The target is a putative pre-16S rRNA nuclease from Planctomycetota.

Target sequence: MEGGMYDMRMRYLAIDFGDKRTGVAMGDDVLRIATPMDVVRTGSAVERERLLMKMIEAEEPDGLVVGVPLGRDGEVGDAAKKIMAYGESIGKRSGVEVHYIDERMTSVVADEQMAMTGLTHKQKKARRDALAAAAILKRFLDQLPG

Starting minibinder: PPLADLSPAERRRARRRQRAERDVRIRVDFLAEELFFAYRSGRLSAEELREQLRELDEEAREFMRIIAQ

Computed backbone of the complex, before any changes:
């Protein structure tokens, strides 16, 4: 028999790749809550991966969760292919398993939460990417069995 | 006992528990800040702010109890 309910089995780090801003969130398969952690701000794919690797090494996640911008009908377009290539690269470099999540509705959730906060336009922009990563992670955690 | 006295498995479990506790605290801070801004913008009264902060604290305490199991 496996250990008790809390024997934290799997931690996940979610990544919402963006050209200039990449959101990061953390969570686990026991609490099933997503915590918005950080935003990586760089226009360089090389520097972005370097910074993400530092976070992965520090957090020691058991899995990565990557949001994929699928087309309206679920199509894997050029943007989705690029994001999956980024996910494959960091998965290979880190040795951590990568899971892909359809992110078509996650930006809507982040915008609704920001509208509720009263933040300035600049504060909303700074938080939107972290909230989007958390929404991606929440969707993944909701799909897990148990 | 100090971490140096724990087995590798015991150290790993301790780190994972500590990270889970940290994540709960970060979430609380994030959500509390959202409530504060809603209060400043006039969308929440001071009484509503206090009640929602209490609810947030109770949720966090429940998560901490789960982590402790």
């Amino acid at each position: 028999m496996e250990g008790g309910m809390y024997d934290m089995r799997m931690r996940y780090l979610a990544i919402d790749f963006g050209d200039k801003r990449t959101g990061v969130a953390m969570g686990d398969d026991v609490l099933r809550i997503a915590t918005p952690m950080d935003v990586v701000r760089t226009g360089s794919a090389v520097e972005r991966e370097r910074l993400l690797m530092k976070m992965i090494e520090a957090e020691e996640p058991d899995g990565l969760v990557v949001g994929v911008p699928l087309g309206r009908d679920g199509e894997v377009g050029d943007a989705a292919k690029k994001i999956m290539a980024y996910g494959e690269s960091i998965g290979k470099r880190s040795g951590v398993e990568v899971h892909y999540i359809d992110e078509r509705m996650t930006s809507v959730v982040a915008d609704e939460q920001m509208a509720m906060t009263g933040l300035t336009h600049k504060q909303k922009k700074a938080r939107r990417d972290a909230l989007a990563a958390a929404a991606i992670l929440k969707r993944f955690l909701d799909q897990l069995p148990g | 006992p100090p971490l140096a006295d724990l087995s590798p498995a015991e150290r790993r479990r301790a780190r994972r528990r500590q990270r889970a506790e940290r994540d709960v605290r970060i979430r609380v801070d994030f959500l509390a800040e959202e409530l504060f801004f809603a209060y400043r913008s006039g969308r929440l009264s001071a009484e509503e702010l206090r009640e929602q902060l209490r609810e947030l604290d109770e949720e966090a305490r429940e998560f901490m109890r789960i982590i402790a199991q």

All the structures and binding outcomes that follow were computed, and none was measured.

## Position 19

When we changed R to K at position 19, in the binder's first helix, predicted affinity rose. The arginine had formed a salt bridge with target E60, but it also sat near the positive charge of target R11. Lysine gave up both, kept the hydrogen bond to the backbone of target A58, and rested against R11 and E59. Relief of that repulsion may have helped, although binder R16 now lay close to target R9 and R11. This variant became the current lead.

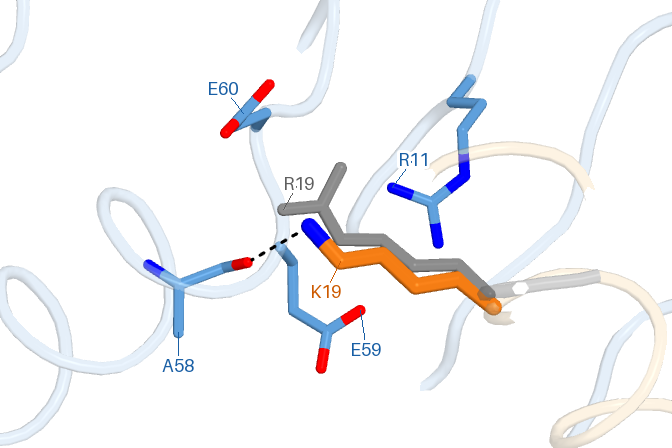
R to K at position 19, with the old side chain in gray, the new one in orange, and target R11, A58, E59 and E60 in blue. Here and below, any dashes link polar atoms that lie close in one sampled model; the text follows the consensus of the predictions, so the two can differ.

## Position 16

Predicted affinity after R to L at position 16 stood above that of the current lead. This first-helix arginine had made a salt bridge with target D62 and hydrogen bonds to the target backbone, while crowding the like charges of R9 and R11. Leucine kept the hydrogen bond from its own backbone to R9 and lay against target R11 and E60. A neutral side chain probably suited this spot because it could cover the hydrocarbon stems of charged residues without repelling them. We carried it forward.

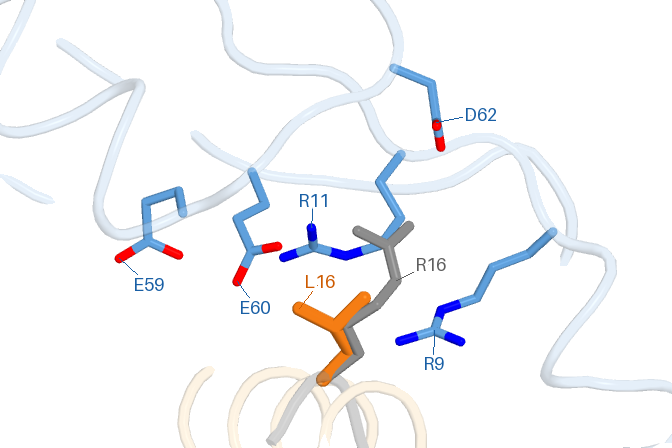
R to L at position 16, beside target R9, R11, E60 and D62.

## Position 34

The sequence containing E to A at position 34 was predicted to bind more loosely. In the current lead, this first-helix glutamate paired with target R127. Alanine touched target T117 and L119 instead, and a methyl group was apparently a poor exchange for the salt bridge in this design. The glutamate stayed.

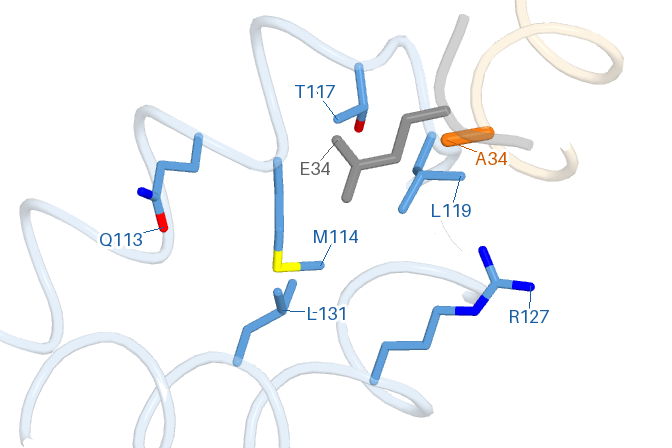
E to A at position 34, near target T117, L119 and R127.

## A ring at position 16

When we put L to W at position 16 into the binder, modelled affinity fell. Tryptophan reached across target R9, R11, D28 and V30, but the leucine's backbone hydrogen bond to R9 disappeared and the binder shifted. Binder R17 also lost its salt bridge with target D7. The large ring seems to have fitted only by displacing the helix, so we kept leucine.

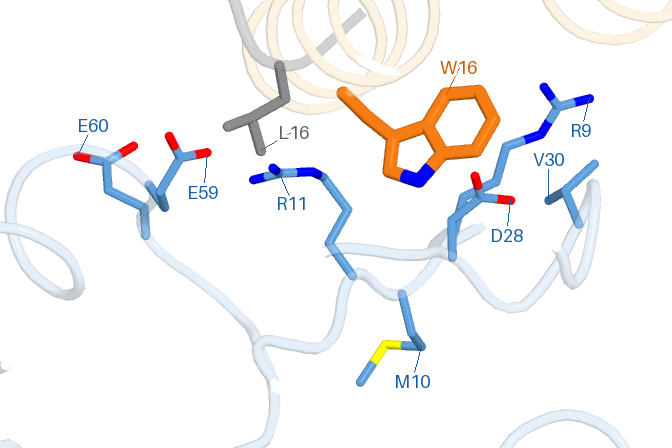
L to W at position 16, among target R9, R11, D28 and V30.

## Positions 16, 22, 23 and 34

This variant combined L to D at position 16, R to K at 22, D to Y at 23 and E to H at 34, and its predicted affinity stood far below the current lead's.

Parts of the first helix looked reasonable. Binder K22 preserved the salt bridge with target E59, and Y23 spread over target M26, T35 and M37 while hydrogen bonding to E59. But D16, though paired with target R11, lost the backbone hydrogen bond to R9, and H34 only grazed target M116, leaving the bridge to R127 behind. Those losses may have outweighed the gains, but we could not separate the changes, and kept none.

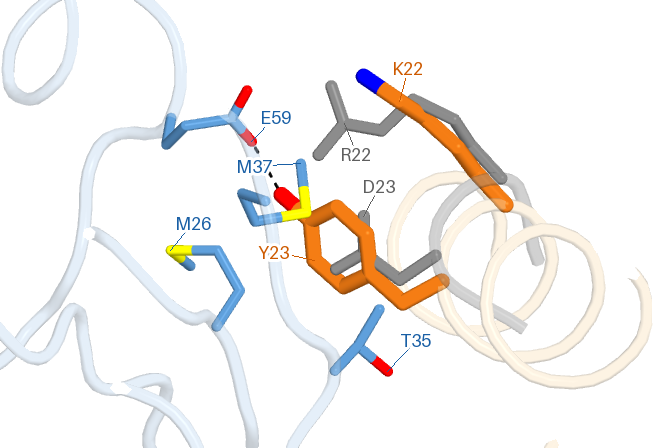
D to Y at position 23 and R to K at position 22, with target M26, T35, M37 and E59.

## Positions 16, 37, 63 and 66

The sequence containing L to A at position 16, F to H at 37, F to L at 63 and I to N at 66 was predicted to bind far more loosely. The model could not place it reliably, so we had only the old contacts to go on. Besides L16, the first helix had offered F37 to target L119 and R127. On the second helix, F63 had covered target L31 and I33, and I66 had met Y6 and L31. Shrinking or polarizing all these side chains plausibly removed too much hydrophobic contact. The lead was unchanged.

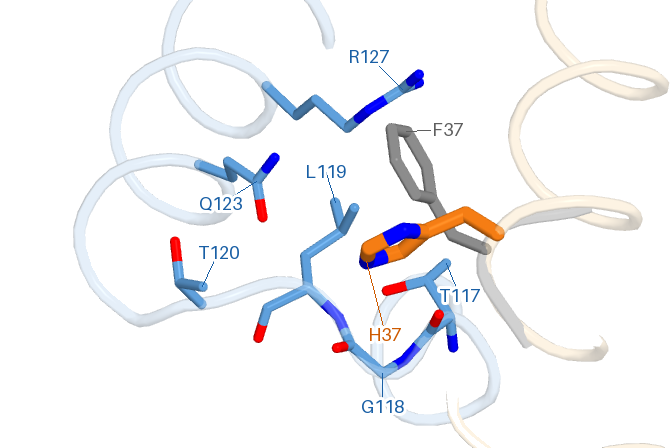
F to H at position 37, with the variant laid onto the earlier design's pose near target L119 and R127.

## Position 69

When we changed Q to N at position 69, predicted affinity held about steady. This residue, at the binder's tail, made a backbone-to-backbone hydrogen bond with target M5 in both versions, and such a bond asks little of the side chain. We stayed with glutamine.

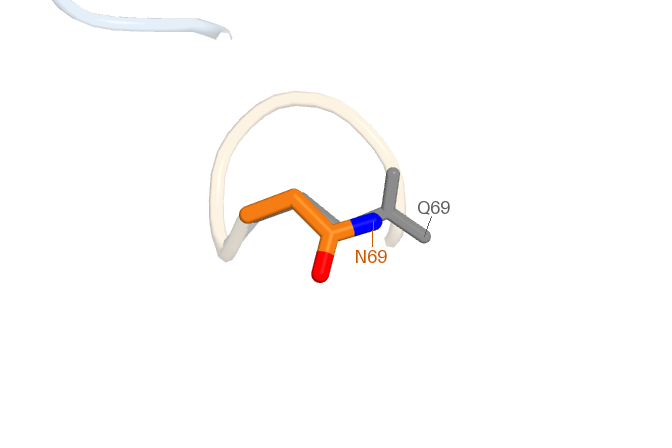
Q to N at position 69, with no target residue close enough to be drawn.

## Positions 27, 30, 37 and 63

Computed affinity after R to Y at position 27, F to V at 30, F to L at 37 and F to N at 63 stood above that of the current lead.

On the first helix, Y27 kept the arginine's contact with target I33 and added T35. V30 stayed on target P36 but traded L131 for R127, and L37 moved from target L119 and R127 to M114. On the second helix, N63 kept target L31 and let go of I33. Elsewhere, binder R22 gained contact with target M37, while E34 lost its bridge to R127, so that bridge was evidently dispensable in this arrangement.

Removing bulky phenylalanines may have let the helices settle better, with tyrosine covering the surface around target I33. No single change could take the credit, and all four went into the new lead.

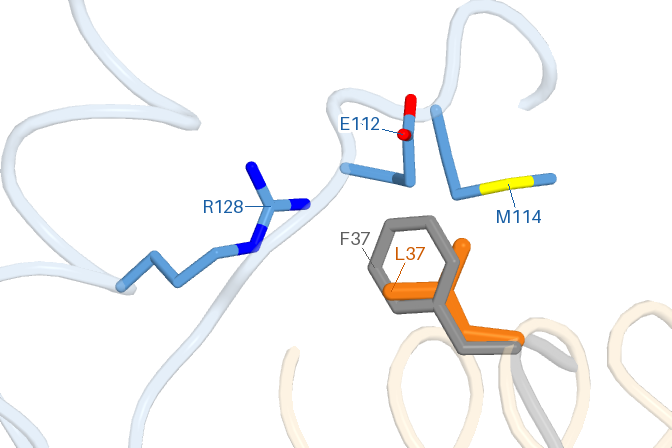
F to L at position 37, with the old binder laid onto the new pose near target E112, M114 and R128.

## Positions 23, 33, 59 and 67

The sequence containing D to F at position 23, E to R at 33, E to R at 59 and I to Y at 67 was predicted to bind far more loosely, and it had no dependable pose. On the binder's first helix, D23 had sat on target T35 and E33 on M114. On its second, E59 had only brushed target I33, while I67 had met Y6 and L31. The new rings may have crowded their sites, and an arginine at 33 would have approached the target's positive K124 and R128. We dropped the set.

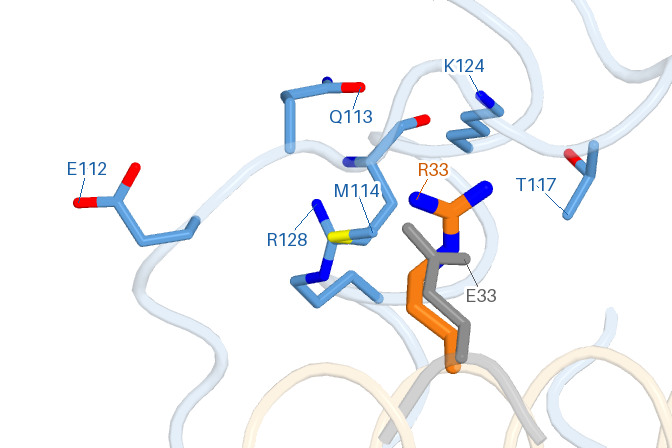
E to R at position 33, with the variant laid onto the earlier design's pose near target M114, K124 and R128.

## Positions 12, 30, 34 and 69

When we introduced R to H at position 12, V to D at 30, E to M at 34 and Q to R at 69, predicted affinity fell sharply, and the binder's placement became uncertain. Binder E34 and Q69 had by now been making only glancing contacts. That cast suspicion on the other two sites, both in the first helix: R12 had paired with target E60, and V30 had lain against target P36 and R127. Losing a salt bridge or burying a carboxylate could each have been costly. None of these changes was kept.

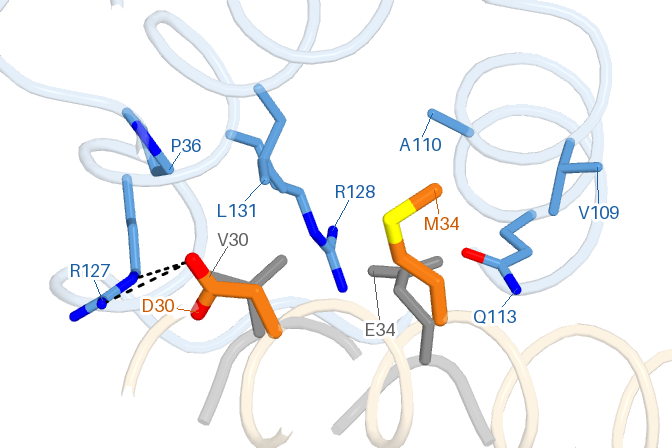
E to M at position 34 and V to D at position 30, near target P36, R127, R128 and L131.

## Position 29

Predicted affinity after D to E at position 29 stood about level with the current lead's. The first-helix aspartate had no consistent partner, whereas the longer glutamate reached target R127 and formed a salt bridge. It brought no clear benefit, perhaps because water competes well for exposed charges. We kept aspartate.

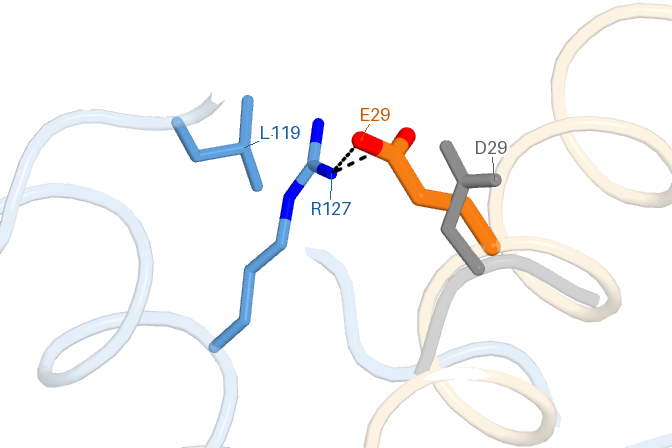
D to E at position 29, beside target L119 and R127.

## Position 27

The sequence containing Y to E at position 27 was predicted to bind far more loosely, and the model found no reliable placement for it. The tyrosine had covered target I33 and T35. Glutamate offered less nonpolar surface and a charge that is expensive to bury, which probably explains the size of the loss from this one change. Tyrosine stayed.

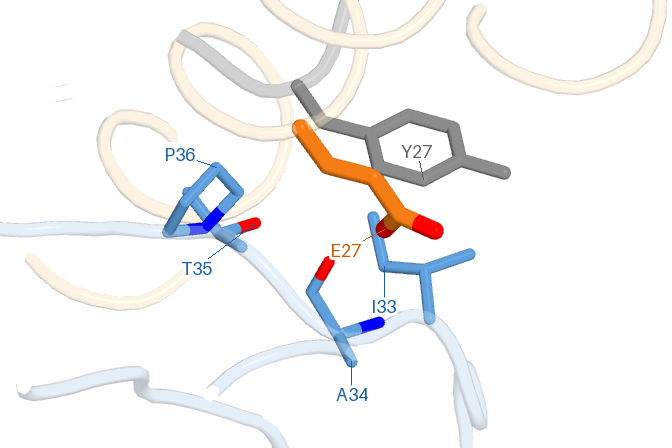
Y to E at position 27, with the variant laid onto the earlier design's pose beside target I33 and T35.

## Position 18

When we changed Q to E at position 18, modelled affinity hardly moved. Neither residue made lasting contact with the target from this point on the first helix, so the added charge apparently had little to act on. The lead kept its glutamine.

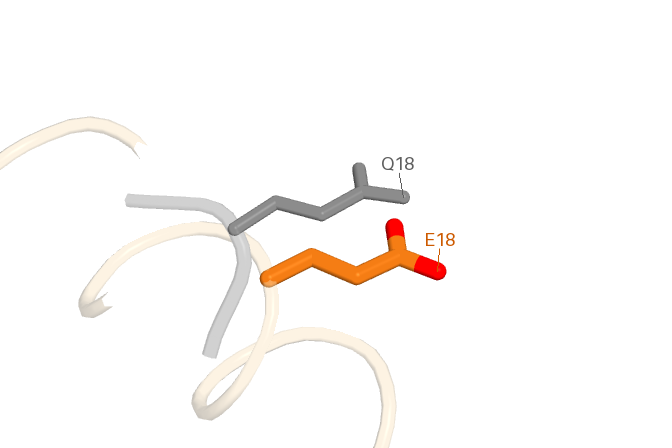
Q to E at position 18, with no target residue near enough to be drawn.

## Positions 13, 19, 23 and 67

Predicted affinity after R to W at position 13, K to N at 19, D to N at 23 and I to V at 67 stood far below that of the current lead, and the binder shifted on the target. Where binder R13 had met target E2, G3 and D7, tryptophan lay against target Y6 and V30. N19 lost the hydrogen bond to target A58, and N23 still touched target T35 but without its backbone hydrogen bond. On the second helix, V67 kept target L31 but no longer reached Y6. Several anchors seem to have loosened together, and we kept none of the changes.

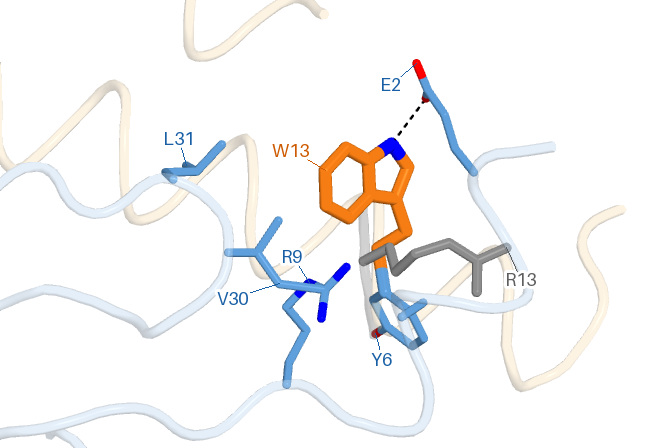
R to W at position 13, with the old binder laid onto the new pose near target E2, Y6 and V30.

## A charge at position 16

The sequence containing L to E at position 16 was predicted to bind far more loosely. Glutamate formed a salt bridge with target R9, but it also came close to the negative target E60, and the leucine's backbone hydrogen bond and contact with R11 were gone. The pose shifted, and binder R15 lost its bridge to E60.

Recall that arginine here had met like charges too. With both signs present on this patch, either charge probably finds something to repel, so leucine remained.

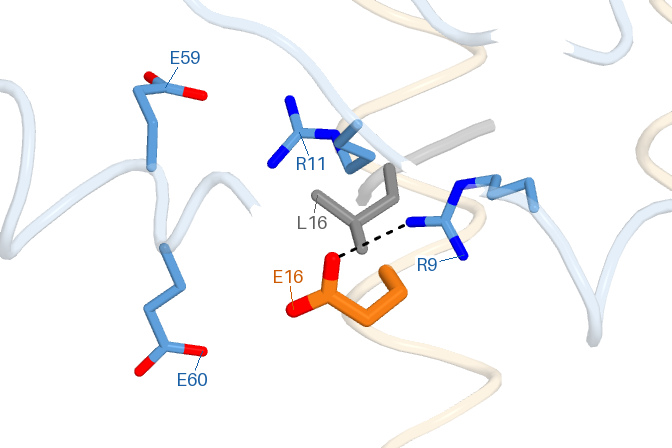
L to E at position 16, among target R9, R11, E59 and E60.

## Positions 26, 36, 66 and 67

When we combined I to N at position 26, F to L at 36, I to L at 66 and I to L at 67, predicted affinity dropped steeply, leaving no trustworthy pose. Binder I26 had sat against target T35, M37 and R127, so a polar amide there was a natural suspect. F36 had scarcely reached target M114. But I66 and I67 had both fitted against target Y6 and L31, where even a change in branching could matter. The cause remained unresolved, and the lead stood.

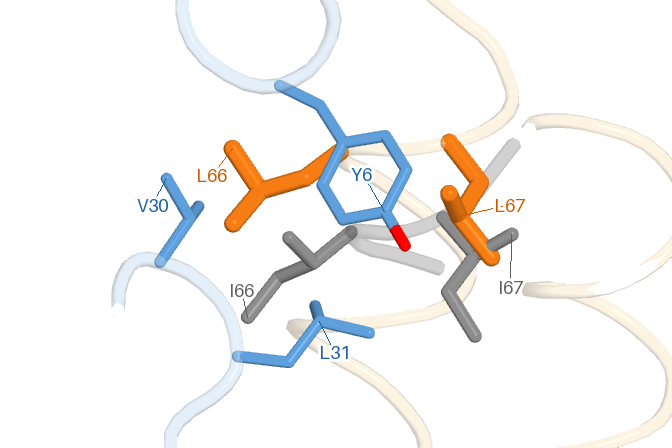
I to L at positions 66 and 67, beside target Y6, V30 and L31.

## Position 36

Computed affinity after F to W at position 36 stood roughly level with the current lead's. The first-helix phenylalanine had only skimmed target M114, and tryptophan found no steady contact. Binder V30 lost touch with target R127, at no evident cost. We did not adopt the change.

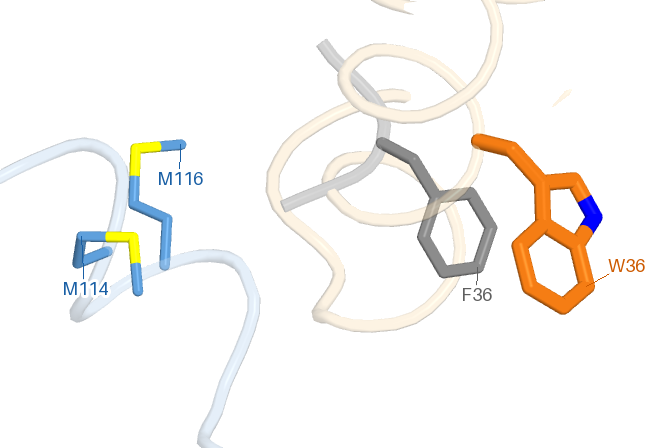
F to W at position 36, near target M114 and M116.

## A branched side chain at position 36

The sequence containing F to I at position 36 was predicted to bind about as tightly as the current lead. Isoleucine also stayed clear of the target, while binder R13 gained a salt bridge with target D7. With larger and smaller replacements both tolerated, this position appeared to lie at the edge of the interface. Phenylalanine stayed.

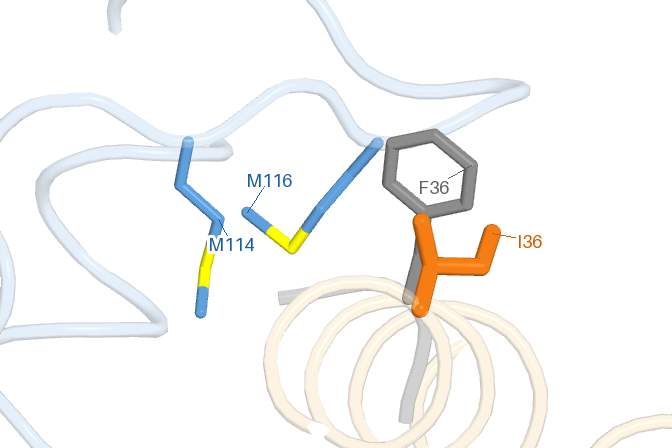
F to I at position 36, near target M114 and M116.

## A branched side chain at position 27

When we changed Y to I at position 27, predicted affinity fell, though less than it had with glutamate. Isoleucine kept the contact with target T35 but lost I33. Being hydrophobic was apparently not enough, and the site seemed to need the reach of the ring. We kept tyrosine.

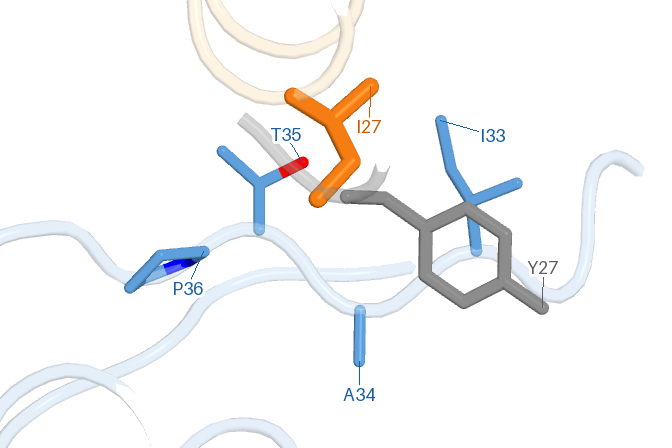
Y to I at position 27, beside target I33 and T35.

## The design and its target

The best design overall carried L16, K19, Y27, V30, L37 and N63. It was predicted to bind far more tightly than the starting design, with a confidently modelled interface.

Final sequence: PPLADLSPAERRRARLRQKAERDVRIYVDVLAEELFLAYRSGRLSAEELREQLRELDEEARENMRIIAQ

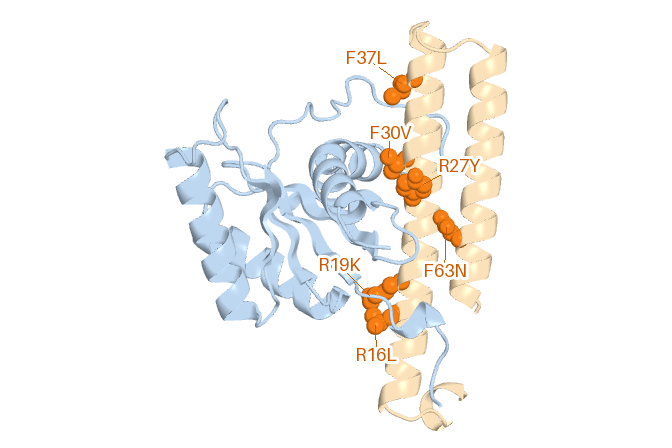
The whole final complex, with the target in pale blue, the binder in pale orange, and side chains that differ from the start as orange spheres.

So what did this target want? The clearest evidence came from the binder's first helix. The predictions favored a medium-sized neutral side chain at position 16, against target R11 and with its backbone bonded to R9. They preferred lysine to arginine at 19, hydrogen bonded to target A58, and tyrosine at 27, spanning target I33 and T35.

The rest of the favored interface was supported by contacts and grouped changes, so it was less certain. Binder D23, I26 and V30 lay along target T35 to M37, and L37 met M114. Isoleucines at 66 and 67 held the second helix against target Y6 and L31. Positive side chains at 12, 15, 17 and 22 paired with target E60, D7 and E59. Positions 18, 29, 36 and 69 tolerated the single changes we tried.

The predictions argued against a charge or a bulky ring at 16, against an acid or a shorter side chain at 27, and against making the hydrophobic contacts polar several at a time. A new salt bridge was no guarantee of higher predicted affinity, especially when it came with a like charge nearby or the loss of a backbone hydrogen bond.